# Side-chain substitutions in a minibinder against a short-chain dehydrogenase

The target is a short-chain dehydrogenase from Pseudomonadota. Its site comprises a β-strand, two flanking helices and nearby loops. All structures and outcomes here are computed, and none is measured.

Target sequence: MSGVGEWQALGFLERLRFYVLLKLERGKGTFLVTSATAAMRGNMNQHSHAAAMGARRMLCQSLNAEFSSQGIHVVHIVVDGAVDAPDTFGEDDGSRNVSKKFWETKGMEHDGLLLPEKIADTYYHLAQQHRSSWTHELDMRAFSDAAWWNSSIMLEQNRD

Starting binder: MRVIVLDPTRGDRDVALVAEKDDDGSVSASQVLDDDGTERPIDDSVSPATLRYFADLVDKLRA

The 63-residue binder pairs its first strand with the target's T30–L32 segment and lays its helix across the target's P116–Y124 surface. Each variant is built on the working design, the best one so far.

## 1. G37→F and Y53→F

The binder's strand residue G37 only grazes target Y19. Its helix residue Y53 hydrogen-bonds to target T34 and contacts P116, I119 and Y123. All told, the variant is predicted to bind more strongly, and it becomes the working design. F37 covers target F12, R15, L16 and Y19, while F53 keeps the nonpolar contacts without the hydrogen bond. Added hydrophobic burial may explain the gain, though neither substitution is isolated.

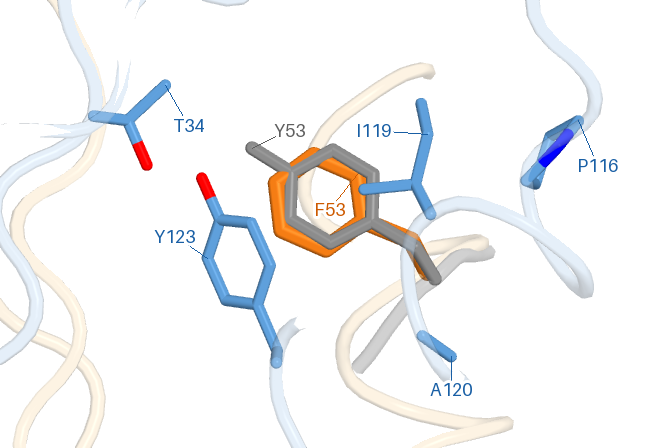
Y53→F, with the old side chain gray, the new one orange, and target T34, P116, I119 and Y123 blue. Only one of the repeated predictions is pictured each time, with dashes for its possible hydrogen bonds; a bond that most other predictions lack is treated as absent in the text.

## 2. V3→T and D14→E

Binder V3, in the first strand, touches target L32. Loop residue D14 contacts target A9 and F12 and forms a salt bridge with R56. The resulting complex is likely about as tight as before, so the working design stands. Both replacements keep these contacts, probably because threonine retains valine's shape and glutamate retains aspartate's charge.

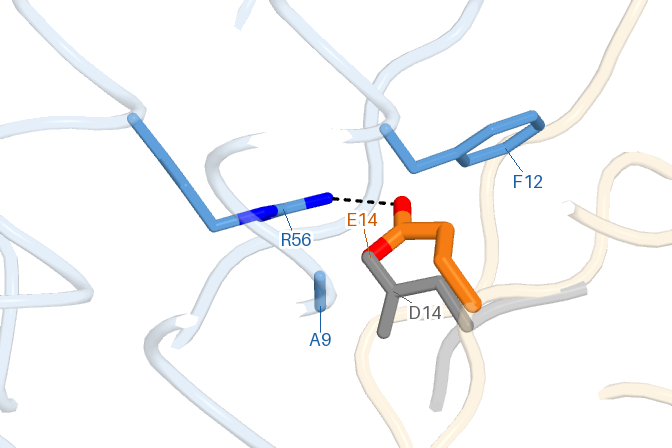
D14→E beside target A9, F12 and R56.

## 3. V3→I and L33→F

Binder V3 rests on target L32, and strand residue L33 only brushes target F12. According to the prediction, this variant binds about as well as the working design, which is retained. I3 also reaches target A127, F33 remains peripheral, and binder D14 loses its salt bridge. Both substituted positions appear tolerant.

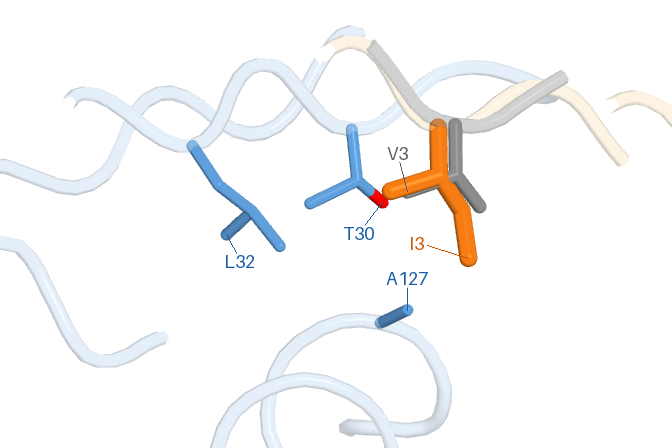
V3→I near target T30, L32 and A127.

## 4. R2→Q and I4→E

In the pairing strand, binder R2 contacts target K23 and L24, while I4 lies against Y19, L24 and F31. Both form backbone hydrogen bonds with the target. Benchmarked against the working design, the variant falls far lower in predicted binding and is discarded. These side-chain contacts vanish, and each position keeps just one backbone partner. A carboxylate is probably costly in this hydrophobic patch, although R2→Q may contribute.

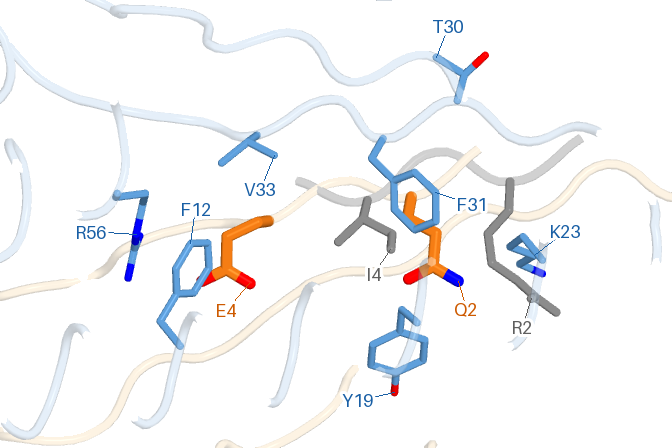
I4→E and R2→Q near target Y19, K23, T30 and F31, with the old binder laid onto the new pose.

## 5. V5→M and F37→L

Binder V5 sits in the first strand against target L32 and Y123, and F37 spans target F12, R15, L16 and Y19. With these substitutions, looser binding is expected, and neither is kept. M5 preserves both contacts, but L37 loses L16 and Y19. Reduced coverage could matter, as could methionine's weaker preference for strands.

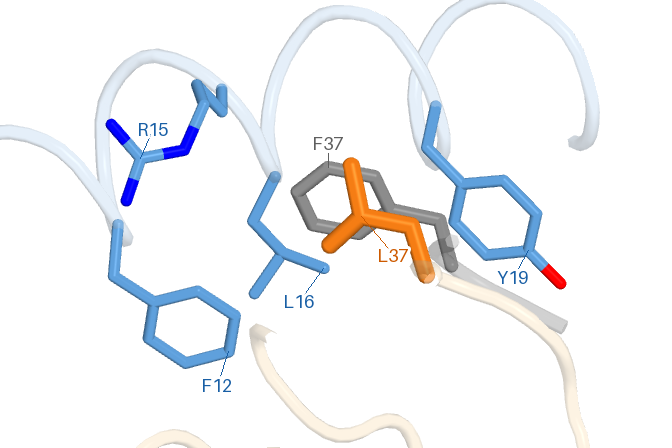
F37→L beside target F12, R15, L16 and Y19.

## 6. R2→D and L61→I

Binder R2 touches target K23 and L24 and hydrogen-bonds to the backbone of K23, K28 and T30. L61, at the helix end, contacts target Y124. Overall, the variant is predicted to bind more weakly and is dropped. D2 gains salt bridges with target K23 and R26 but loses L24 and two backbone partners, while I61 retains Y124. Exposed charge pairs may not compensate for the lost contacts.

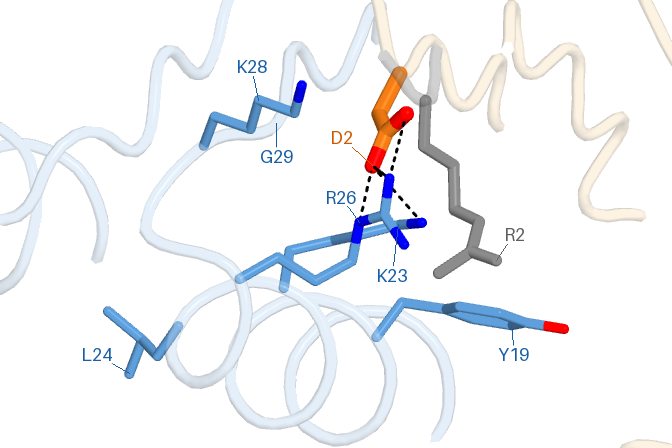
R2→D near target K23, L24, R26 and K28.

## 7. D14→S and L57→I

Binder D14 pairs with target R56 and touches A9 and F12. Helix residue L57 lies against target Y123 and Y124. The new complex is likely looser, leaving the working design unchanged. S14 keeps only F12, and I57 exchanges Y124 for A120. The lost salt bridge may contribute, as may isoleucine's β-branching, which suits helices poorly.

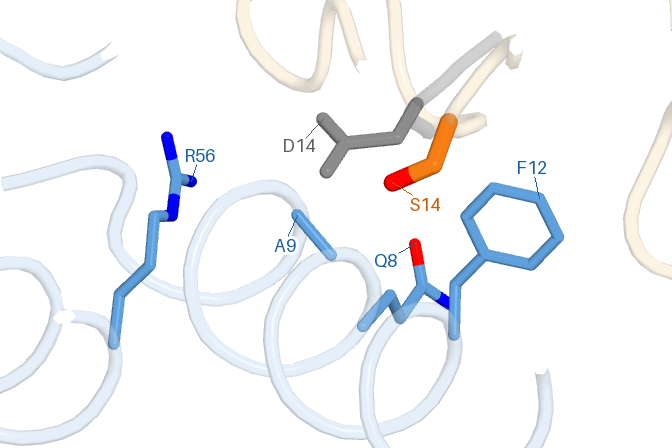
D14→S near target A9, F12 and R56.

## 8. V32→W and L61→Y

Binder V32, in the third strand, contacts target Y19, and L61 contacts target Y124. The prediction has this variant binding far worse than the working design, so it is rejected. W32 adds target L22 and Y61 hydrogen-bonds to target Q128, yet binder R2 and I4 both lose target L24. The larger rings may disturb the seating of the first strand.

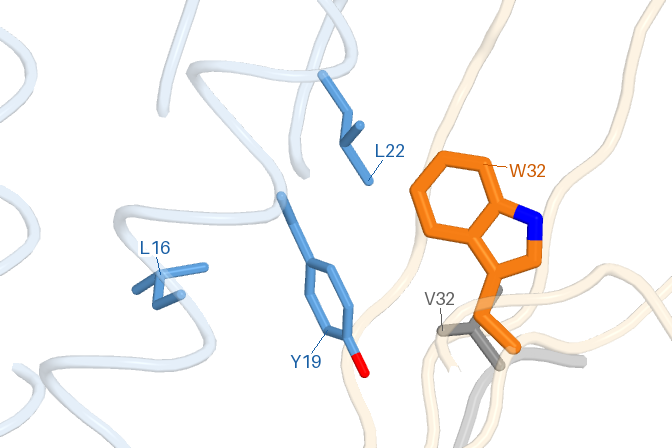
V32→W beside target L16, Y19 and L22.

## 9. L33→V and F37→L

Binder L33 has marginal contact with target F12, whereas F37 covers F12, R15, L16 and Y19. Compared with the working design, the variant is about level in predicted binding and is not adopted. V33 stays peripheral, and L37 touches only Y19. Phenylalanine therefore seems dispensable here, and F37→L alone may not account for the decline in variant 5.

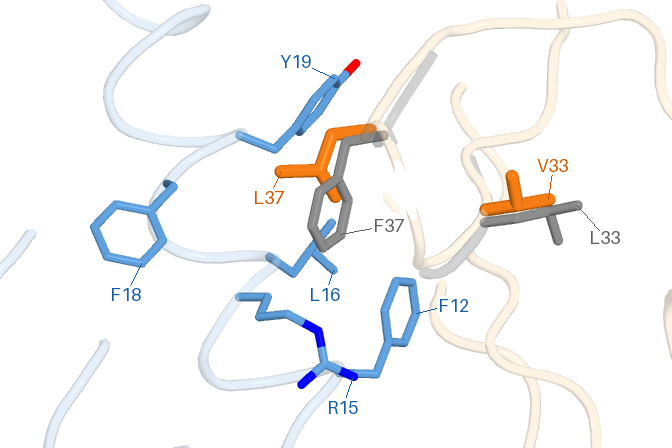
F37→L and L33→V near target F12, R15, L16 and Y19.

## 10. D14→A and F53→E

Binder D14 supplies the salt bridge to target R56, and F53 lies against target P116, I119 and Y123. Introducing both substitutions is expected to loosen binding, and the working design stands. A14 makes no stable target contact, E53 loses Y123, and the binder shifts position. Losing a charge pair and placing a charge on a nonpolar surface are both plausible causes.

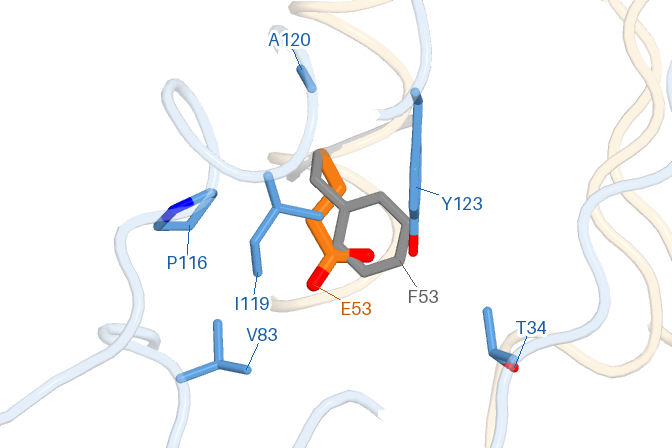
F53→E near target P116, I119 and Y123.

## 11. V5→I and L61→Y

Binder V5 contacts target L32 and Y123, and L61 touches target Y124. On balance, the variant is predicted to bind more weakly and is set aside. Both positions keep their partners and Y61 again hydrogen-bonds to target Q128, while binder D14 loses its salt bridge. These contacts explain little, but the shared decline with variant 8 casts suspicion on Y61.

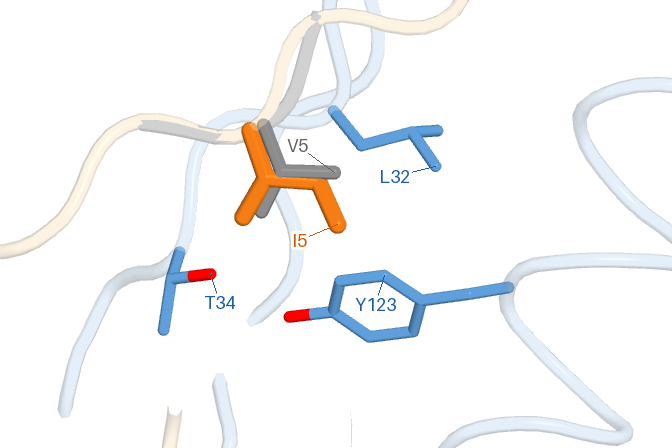
V5→I beside target L32, T34 and Y123.

## 12. F53→Y and L57→M

On the binder helix, F53 contacts target P116, I119 and Y123, and L57 contacts Y123 and Y124. This complex is likely about as tight as that of the working design, which remains in place. Y53 regains its hydrogen bond to target T34 and adds A120, while M57 keeps both tyrosines. The ring at position 53 appears to matter more than its hydroxyl.

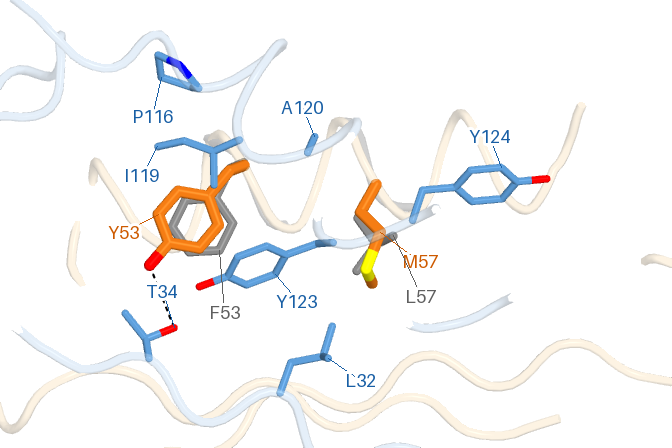
F53→Y and L57→M near target T34, I119, Y123 and Y124.

## 13. V5→I and L57→F

Binder V5 and L57 both touch target Y123, with V5 also meeting L32 and L57 meeting Y124. According to the prediction, the variant binds better, and it becomes the working design. I5 keeps the same partners, while F57 retains both tyrosines and reaches target A127. An aromatic ring plausibly fits this tyrosine-lined surface well, although I5 may share the credit.

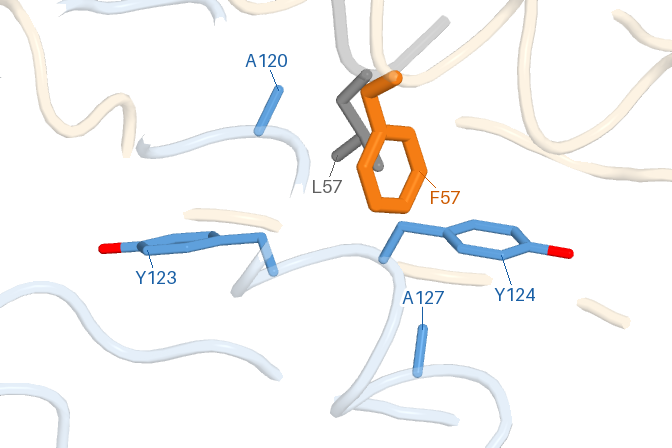
L57→F beside target Y123, Y124 and A127.

## 14. I5→L and R52→F

Binder I5 contacts target L32 and Y123. Helix residue R52 forms salt bridges with target D84 and E117, hydrogen-bonds to the D84 backbone and touches P116. Benchmarked against the working design, the variant is lower in predicted binding and is discarded. L5 loses L32, and F52 contacts target A85, P86 and P116 without polar bonds. Poorer strand packing and unpartnered target acids could both be responsible.

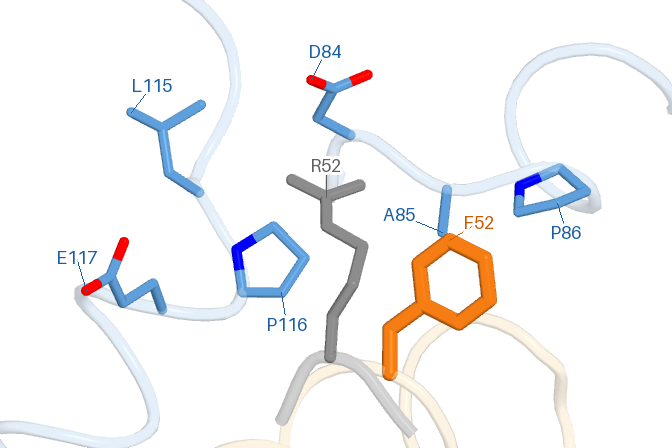
R52→F near target D84, P86, P116 and E117.

## 15. I4→P and K60→H

Binder I4 contacts target Y19, V20 and F31 and pairs with the backbone of T30 and L32. Helix residue K60 touches target Y124 and forms a salt bridge with D121. With these substitutions, much looser binding is expected, and neither is retained. The binder shifts, positions 2 and 4 lose their bonds to T30, and H60 replaces the salt bridge with a hydrogen bond. Proline lacks a backbone NH and probably disrupts strand pairing.

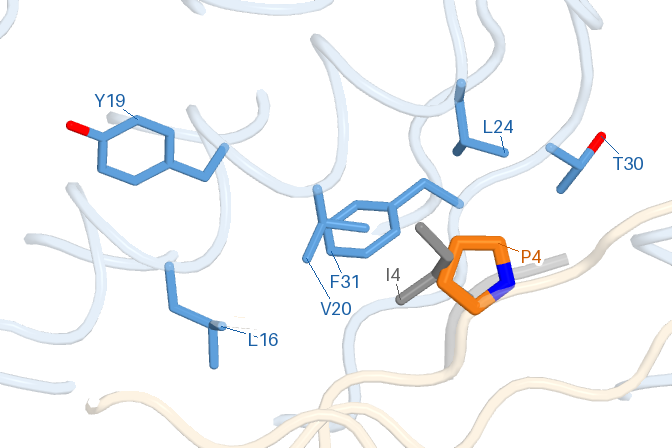
I4→P near target Y19, V20, T30 and F31.

## 16. I4→L and D56→S

Binder I4 lies against target Y19, V20 and F31. Helix residue D56 touches target E117 and A120, close to the like-charged D121. All told, the variant is predicted to bind more strongly and becomes the working design. L4 keeps Y19, F31 and both backbone pairings, while S56 touches only E117. Relief of charge repulsion is a likely reason, though the substitutions are not separated.

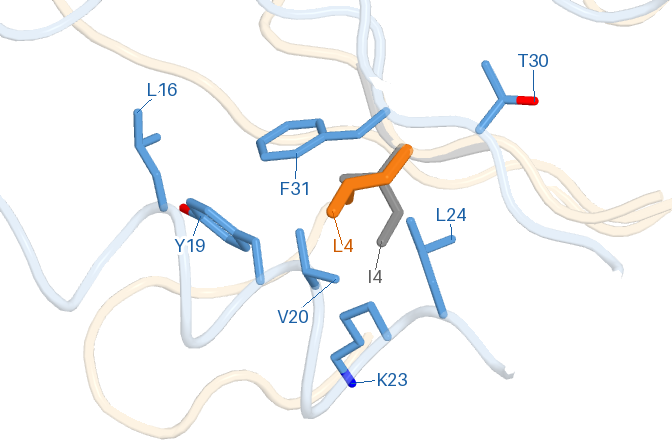
I4→L near target Y19, V20, T30 and F31.

## Final design and interface preferences

Variant 16 is the best overall, carrying I4→L, V5→I, G37→F, Y53→F, D56→S and L57→F. Its modelled interface is confident, and its predicted binding is far better than the starting design's.

Final binder: MRVLILDPTRGDRDVALVAEKDDDGSVSASQVLDDDFTERPIDDSVSPATLRFFASFVDKLRA

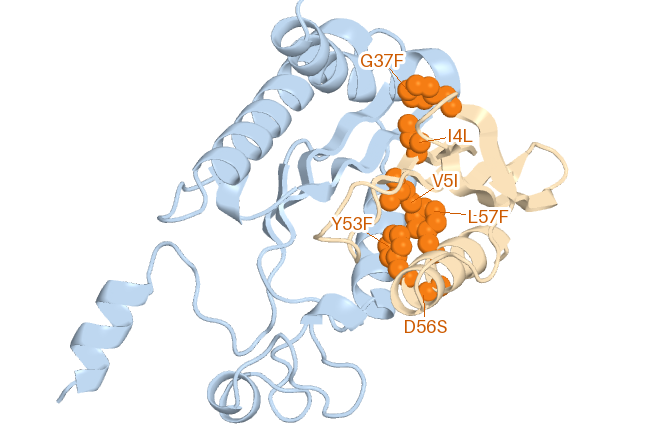
The final complex, with the target pale blue, the binder pale orange and side chains that differ from the start as orange spheres.

Because the substitutions come in pairs, single-position preferences are inferences. The predictions favor a binder strand whose positions 2, 4 and 6 pair with target T30, L32 and T34. Position 4 suits leucine or isoleucine against target Y19 and F31, and position 5 suits isoleucine or valine against L32 and Y123. Phenylalanine or leucine at position 37 can cover target Y19, while positions 3 and 33 tolerate the changes tried.

On the binder helix, the predictions favor aromatic rings at 53 and 57 against the target surface formed by I119, Y123 and Y124. Binder R52, a neutral residue at 56 and K60 complement the target acids D84, E117 and D121, and an acid at binder position 14 can pair with target R56. They disfavor variants with proline or glutamate at 4, glutamate at 53, tryptophan at 32, or replacements for R2 or L61, even when new contacts form.